# Nanobody design against a universal stress protein

The target is a universal stress protein from an uncultured delta proteobacterium.

Target sequence: MKPIKKIICPVDVYDFQPEAAEYALTLANALEAKILVVYVLEPVPPRYIEGYAFRIEAEEKKMLQNAETKMAEVMSHFCSICQDKGEVVVGYAADKILEIAKDRDGDIIVMASHCRSLVCRAVHGSVTNQVLANSNIPVLVVYPEEK

Starting nanobody, numbered sequentially along the chain: QVQLQESGGGLVMTGGSLRLSCAVSGRSFDNYIIAWFRQAPGKEREFVSGMLWSIGRTYSADSVKDRFTISRDKTKNTVYLQMNSLKPEDTAVYYCAAVSYLDIDNVPDPSQYAYWGQGTQVTVSS

Predicted complex (target, then binder):
Amino acid sequence: MKPIKKIICPVDVYDFQPEAAEYALTLANALEAKILVVYVLEPVPPRYIEGYAFRIEAEEKKMLQNAETKMAEVMSHFCSICQDKGEVVVGYAADKILEIAKDRDGDIIVMASHCRSLVCRAVHGSVTNQVLANSNIPVLVVYPEEK
Amino acid sequence: QVQLQESGGGLVMTGGSLRLSCAVSGRSFDNYIIAWFRQAPGKEREFVSGMLWSIGRTYSADSVKDRFTISRDKTKNTVYLQMNSLKPEDTAVYYCAAVSYLDIDNVPDPSQYAYWGQGTQVTVSS
């Protein structure tokens, strides 16, 4: 059996569902594994005004700063004793999650999905299904309770 | 922190090609701009080409954009500068530099870059 030493936990910092992160923490404690909490911020589509070729887009920079602030809030509630601060990475969600899992030597991905029905899965299938379809490591999908 | 190590410099004839490498190490640099600058004797450092590592968005000076190409190998954490159709005026020390995307607003401005490599000499002979 391959040991689990690194857990990759993608989250949405603007719609945080703690159940997946709580499962990741439970596994980490039981297995003495580390957790990398990550949020993938999708880039702003290019809408360049003439003269901005080398300037960083102010909107994109502000979105990244705001996401970093939100990540800090999530980490402070979720794991006050963690040394890791969570990471916000610019990229396309499923592709970046898989890339991070590979680049950071992840052993398992633990992530949330809101999809319990066939209809929801048809709509939701862009990120979670792409991760499931393309992952070379185990994926644990946690379905938060509906309210 | 980010550490940078250039390699691949050397002597090349006019019209030739050379590929520089910048090995990047240290903690998370996904949201960093990695860029090449060059400095000819008696001149200021000038921007050549750069890349936002996380998505591969590139920036190139107009003077080289038709001859030089920046690329990366994510498995080796390395940024490359492919230099084609080299001219004597391309002779310079080439530096790799890095900065967080959050800490920069003008990609060609060398004063905004936080980390620098040691440099590699490129000499183009006629």

All structures and outcomes here come from computation, not from laboratory measurement.

## The binder loops along target residues Phe54 to Lys61

The first variant combines p.Ser28Tyr and p.Ile104Pro, and predicted binding deteriorates sharply relative to the starting design. Binder Ser28 only grazes target Glu87 and Arg104, and binder Ile104 only grazes target Ile56 and Lys61, yet the variant cannot be placed reliably. Such light contacts explain little, though proline may distort CDR3 by restricting its backbone.

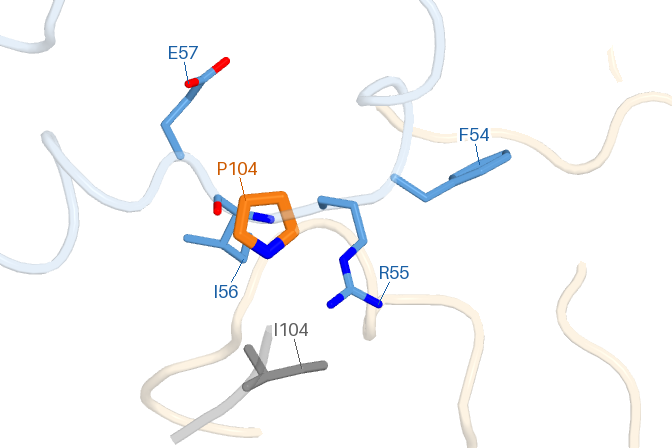
Substitution p.Ile104Pro overlaid on the earlier pose, with the old side chain gray, the new one orange and target Phe54, Arg55, Ile56 and Glu57 blue. Dashes in these pictures mark polar contacts in a single prediction; a bond that most other predictions lack is treated as absent in the text.

The p.Tyr59Arg variant is predicted to be a much worse binder than the working design, still the starting sequence. Tyr59 in CDR2 rests against target Phe54, and with arginine no dependable pose emerges. A flexible, charged side chain is probably a poor replacement for the ring.

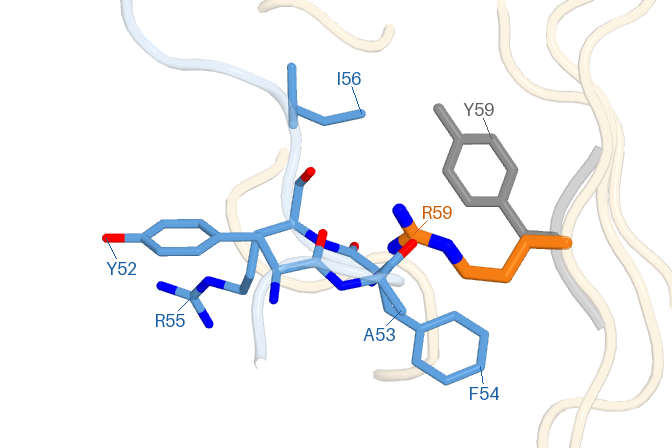
Substitution p.Tyr59Arg overlaid on the earlier pose, near target Tyr52 through Ile56.

Together, p.Tyr101Arg and p.Asp105Gln greatly reduce modelled affinity. In CDR3, Tyr101 lies against target Ile56 and Glu60 and hydrogen-bonds to the latter, while binder Asp105 makes a backbone hydrogen bond with target Ile56. Arginine could in principle pair with that glutamate, but the variant's placement is uncertain, and neither substitution can be singled out.

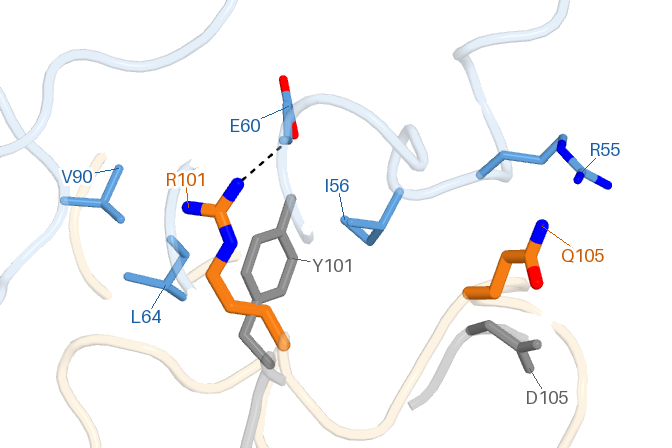
Substitutions p.Tyr101Arg and p.Asp105Gln, with target Arg55, Ile56, Glu60, Leu64 and Val90.

With p.Ser28Thr, p.Ile104Leu, p.Asp105Glu and p.Val107Ile, predicted binding improves, and this variant becomes the working design. Binder Thr28 stays as peripheral as the serine, while binder Leu104 gains a backbone hydrogen bond to target Lys61. Binder positions 105 and 107 give up their backbone bonds to target Ile56 and Phe54, and now only brush target Lys61 and Glu57, respectively.

Binder Phe47 and Tyr59 also leave target Phe54, and binder Tyr101 leaves target Ile56. Both tyrosines now lie against target Glu57, with Tyr59 hydrogen-bonding to it. This shift along the target may explain the gain, but no single substitution can claim it.

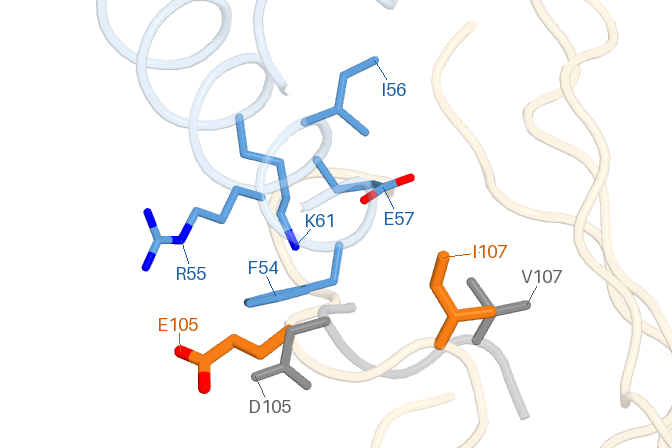
Substitutions p.Asp105Glu and p.Val107Ile, with target Phe54, Arg55, Ile56, Glu57 and Lys61.

## The target's Val90 strand and helix glutamates

The variant carrying p.Asn31Phe and p.Tyr59His is expected to bind far less well than the working design. Asn31 in CDR1 hydrogen-bonds to the backbone of target Val88 and Val90, which a phenylalanine side chain cannot do. Histidine is shorter than binder Tyr59 and may not reach target Glu57. Either loss could explain why no reliable pose is found.

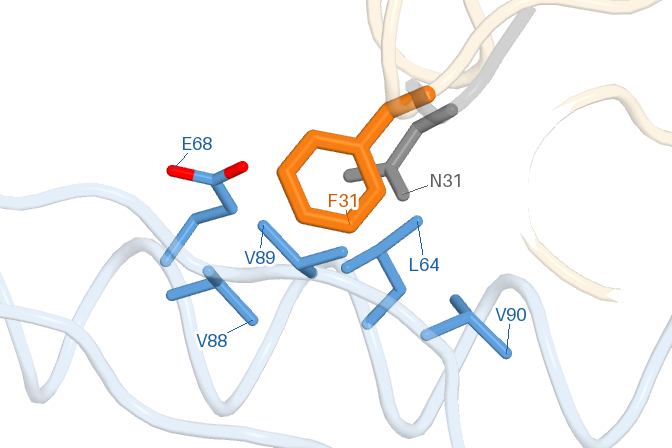
Substitution p.Asn31Phe overlaid on the earlier pose, near target Leu64, Glu68, Val88, Val89 and Val90.

Pairing p.Ser54Gly with p.Tyr101Leu causes a large fall in computed affinity. Binder Gly54 keeps the backbone bond to target Lys96 but lacks the hydroxyl that bonds to the backbone of target Val90. Binder Leu101 only skims target Leu64, whereas the tyrosine lay along target Glu57, Glu60 and Lys61. The pose shifts: binder Asp30 trades its salt bridge with target Arg104 for one with target Lys96, and binder Tyr59 loses its bond to target Glu57. The two substitutions cannot be judged separately here.

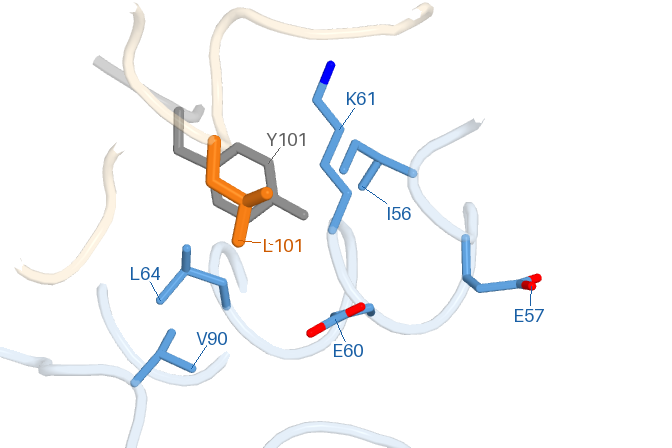
Substitution p.Tyr101Leu, with target Ile56, Glu57, Glu60, Lys61, Leu64 and Val90.

For p.Ile55Leu with p.Leu104Pro, predicted binding deteriorates steeply. Ile55 in CDR2 sits against target Pro43 and Val90, and leucine branches differently. Proline at binder position 104 may disturb the backbone that bonds to target Lys61. As with the earlier proline there, the complex cannot be modelled with confidence, but again a second substitution clouds the cause.

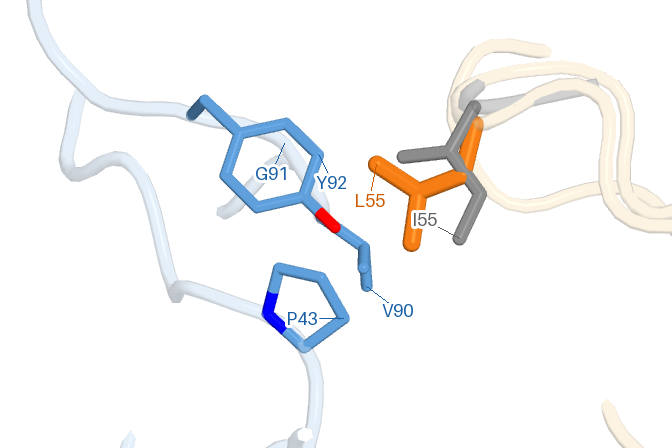
Substitution p.Ile55Leu overlaid on the earlier pose, near target Pro43, Val90, Gly91 and Tyr92.

Made in the current working design, p.Tyr59Arg gives a far worse predicted binder. Binder Tyr59 now lies against target Glu57 and hydrogen-bonds to it, so a positive charge looks reasonable, yet no trustworthy pose results. Since arginine fares badly in both settings, the tyrosine's shape probably matters more than a matching charge.

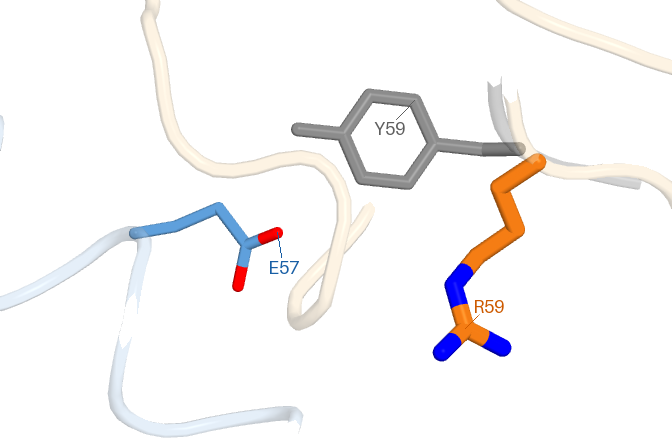
Substitution p.Tyr59Arg overlaid on the earlier pose, beside target Glu57.

The combination of p.Arg57Trp and p.Leu102Met strongly lowers expected affinity. Arg57 in CDR2 forms a salt bridge with target Glu60 that neutral, bulky tryptophan cannot replace. Leu102 in CDR3 nestles against target Lys61, Leu64 and Gln65. The variant has no settled pose; the salt bridge is a plausible cause, though the methionine may contribute.

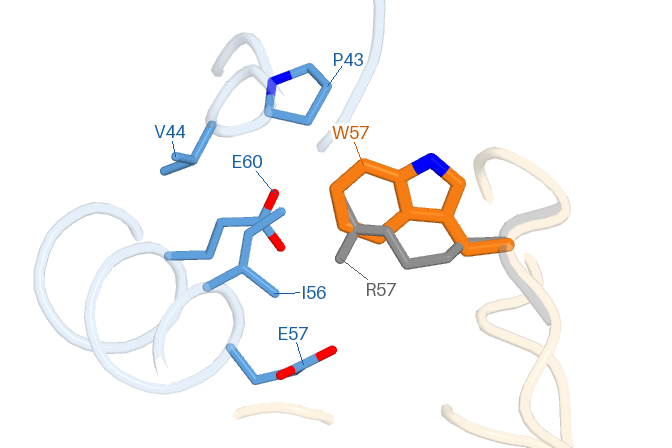
Substitution p.Arg57Trp overlaid on the earlier pose, near target Pro43, Val44, Ile56, Glu57 and Glu60.

## CDR3 against the target helix

With p.Leu104Met alone, modelled binding weakens relative to the working design. The backbone bond to target Lys61 survives, but nearby binder Leu102 loses contact with that lysine. The contacts explain little; branched leucine may support the loop better than flexible methionine.

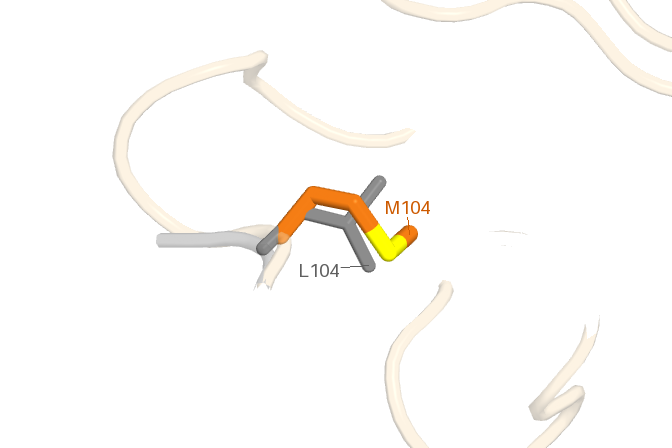
Substitution p.Leu104Met, with no target residue close enough to be drawn.

The variant with p.Val99Ile and p.Tyr101Leu is predicted to be a better binder, and both substitutions enter the working design. Binder position 99 has no steady target contact before or after. Binder Leu101 gives up the tyrosine's hydrogen bond to target Glu60 and settles against target Leu64, a good hydrophobic match. Binder Ile107 gains contact with target Glu57, while binder Leu102 loses it with target Lys61.

Leucine at 101 is therefore acceptable in this setting, which casts suspicion on p.Ser54Gly in the earlier pair. An indirect contribution from binder Ile99 remains possible.

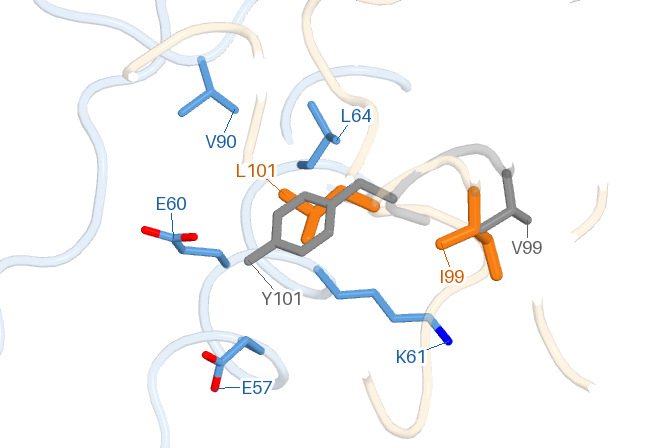
Substitutions p.Tyr101Leu and p.Val99Ile, with target Glu57, Glu60, Lys61, Leu64 and Val90.

Combining p.Asp30Asn with p.Leu101Phe reduces predicted affinity by a wide margin. Asn30 in CDR1 still touches target Val89 but, being neutral, loses the salt bridge to target Arg104. Binder Phe101 contacts target Ile56, Glu60 and Lys61 instead of Leu64. Binder Tyr59 and Ile107 both leave target Glu57, and Ile107 returns to target Phe54 and Ile56. Either the lost charge or this partial return to the starting arrangement could be responsible.

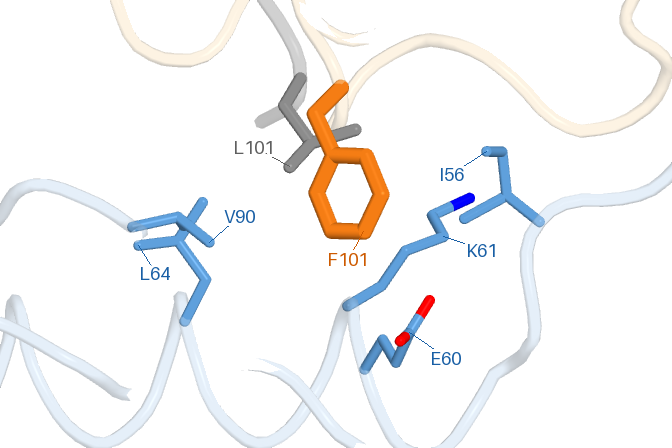
Substitution p.Leu101Phe, with target Ile56, Glu60, Lys61, Leu64 and Val90.

## CDR2 around target Val90, and the adjoining CDR3 contacts

With p.Ser54Gly, p.Ile55Gly, p.Arg57Ser and p.Leu104Gly, computed binding deteriorates greatly. The smaller CDR2 residues merely skim the target, losing the hydrogen bonds to target Val90 and Lys96, the packing around target Pro43 and the salt bridge to target Glu60. Binder Gly104 keeps its backbone bond to target Lys61, while binder Asp30 again switches from target Arg104 to Lys96. New contacts from binder Leu52 to target Val90 and binder Tyr59 to target Ala53 apparently cannot compensate.

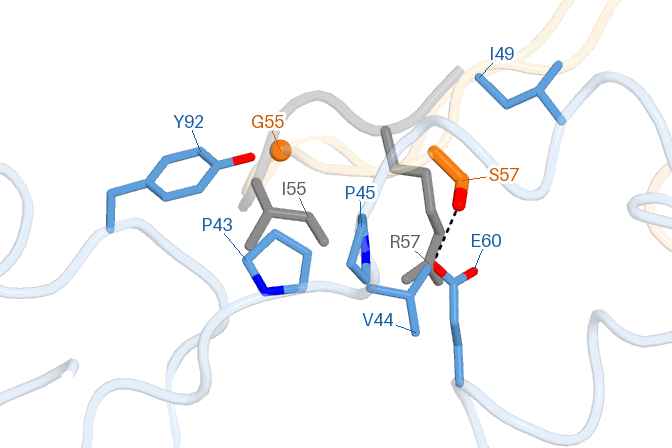
Substitutions p.Arg57Ser and p.Ile55Gly, with the old binder overlaid on the new pose near target Pro43, Val44, Pro45, Ile49, Glu60 and Tyr92.

The p.Leu52Phe variant is a better predicted binder and becomes the working design. Leu52 in CDR2 hardly reaches target Glu60 and Val90, whereas the larger ring rests on Val90. Binder Ser54 adds a hydrogen bond to target Lys96, and binder Leu101 gains contact with target Glu57 and Glu60. The gain belongs to this substitution alone, probably because it fills space beside a hydrophobic residue.

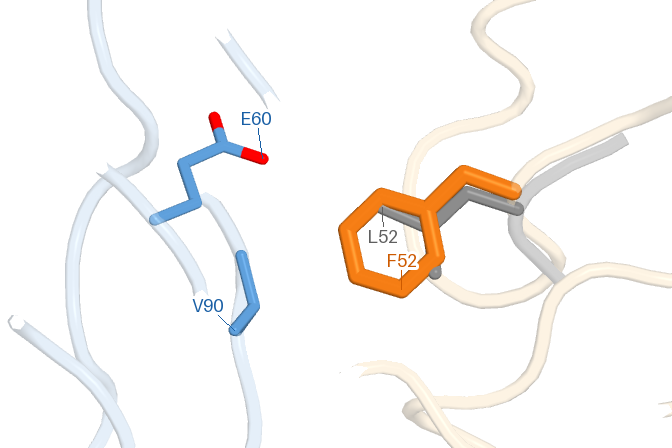
Substitution p.Leu52Phe, with target Glu60 and Val90.

The p.Leu104Lys substitution lowers expected affinity. Like the leucine, binder Lys104 lies against target Glu57 and bonds through its backbone to target Lys61, and it gains no salt bridge. Binder Asp30 moves from near target Glu87 to pair with target Lys96. These contacts do not explain the loss, but as with methionine, a long unbranched chain seems to serve less well than leucine.

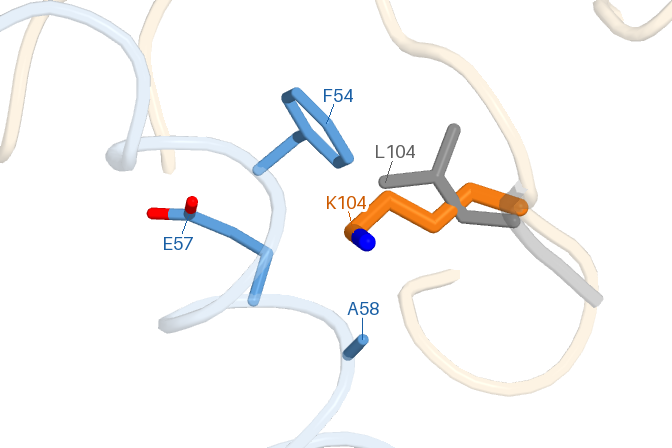
Substitution p.Leu104Lys, with target Phe54, Glu57 and Ala58.

With p.Phe52Pro, predicted binding falls far below that of the working design. Binder Pro52 makes no steady target contact, so the ring's packing against target Val90 disappears. Binder Ser54 loses its backbone bond to target Lys96, and binder Leu101 leaves target Glu57, despite new bonds from binder Asp30 to target Lys96 and binder Leu102 to target Lys61. Proline probably both leaves a gap and strains CDR2.

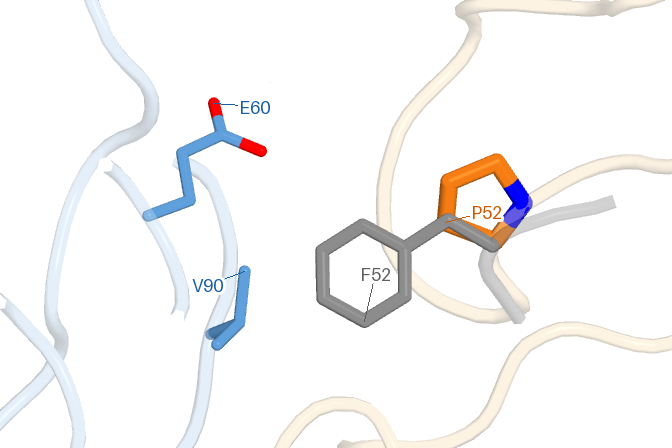
Substitution p.Phe52Pro, with target Glu60 and Val90.

The variant with p.Ile55Thr and p.Pro110Glu is modelled as a worse binder than the working design. Smaller, more polar Thr55 in CDR2 keeps target Pro43 but loses target Val90, and binder Ser54 loses its backbone bond to target Lys96. Binder position 110 has no steady target contact either way. The threonine is the likelier cause, though removing a proline could loosen CDR3.

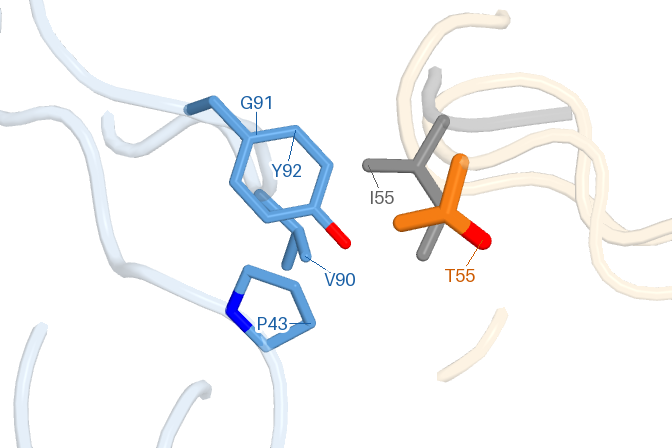
Substitution p.Ile55Thr, with target Pro43, Val90, Gly91 and Tyr92.

## The interface as a whole

The best design overall is the p.Leu52Phe variant, which also carries p.Ser28Thr, p.Val99Ile, p.Tyr101Leu, p.Ile104Leu, p.Asp105Glu and p.Val107Ile. It is predicted to bind far better than the starting design, with a confidently modelled interface.

Final sequence: QVQLQESGGGLVMTGGSLRLSCAVSGRTFDNYIIAWFRQAPGKEREFVSGMFWSIGRTYSADSVKDRFTISRDKTKNTVYLQMNSLKPEDTAVYYCAAISLLDLENIPDPSQYAYWGQGTQVTVSS

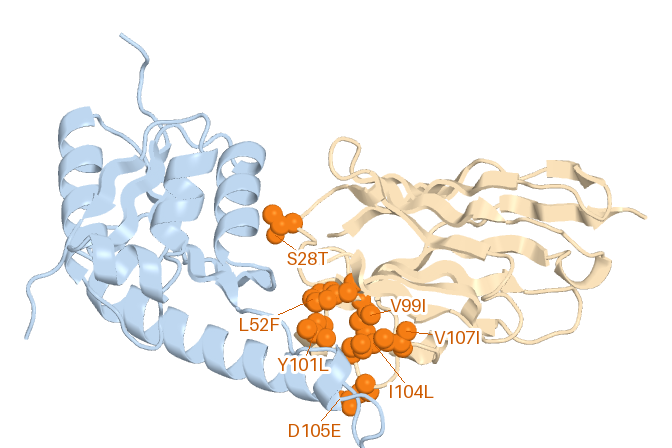
The final complex, with the target pale blue, the binder pale orange and side chains that differ from the start as orange spheres.

Around target Val90, the predictions favor hydrophobic bulk beside small hydrogen-bonding side chains. Binder Phe52 and Ile55 cover the valine, with Ile55 also reaching target Pro43, while binder Asn31 and Ser54 bond to the strand's backbone.

Along the target helix, they favor leucines at binder positions 101, 102 and 104, with Ile107 beside them, covering the surface from target Glu57 to Gln65. Binder Tyr59 supplies both a ring and a hydroxyl to target Glu57. The modelled salt bridges join binder Asp30 to target Arg104, binder Arg57 to target Glu60, binder Glu105 to target Lys61 and framework Lys74 to target Glu99, though none is tested in isolation.

Single substitutions give the clearest warnings: the predictions disfavor proline at binder position 52, arginine at 59, and methionine or lysine at 104. Combined variants also argue, less directly, against proline at 104, shrinking the CDR2 contact residues, and removing the charge at binder positions 30 or 57.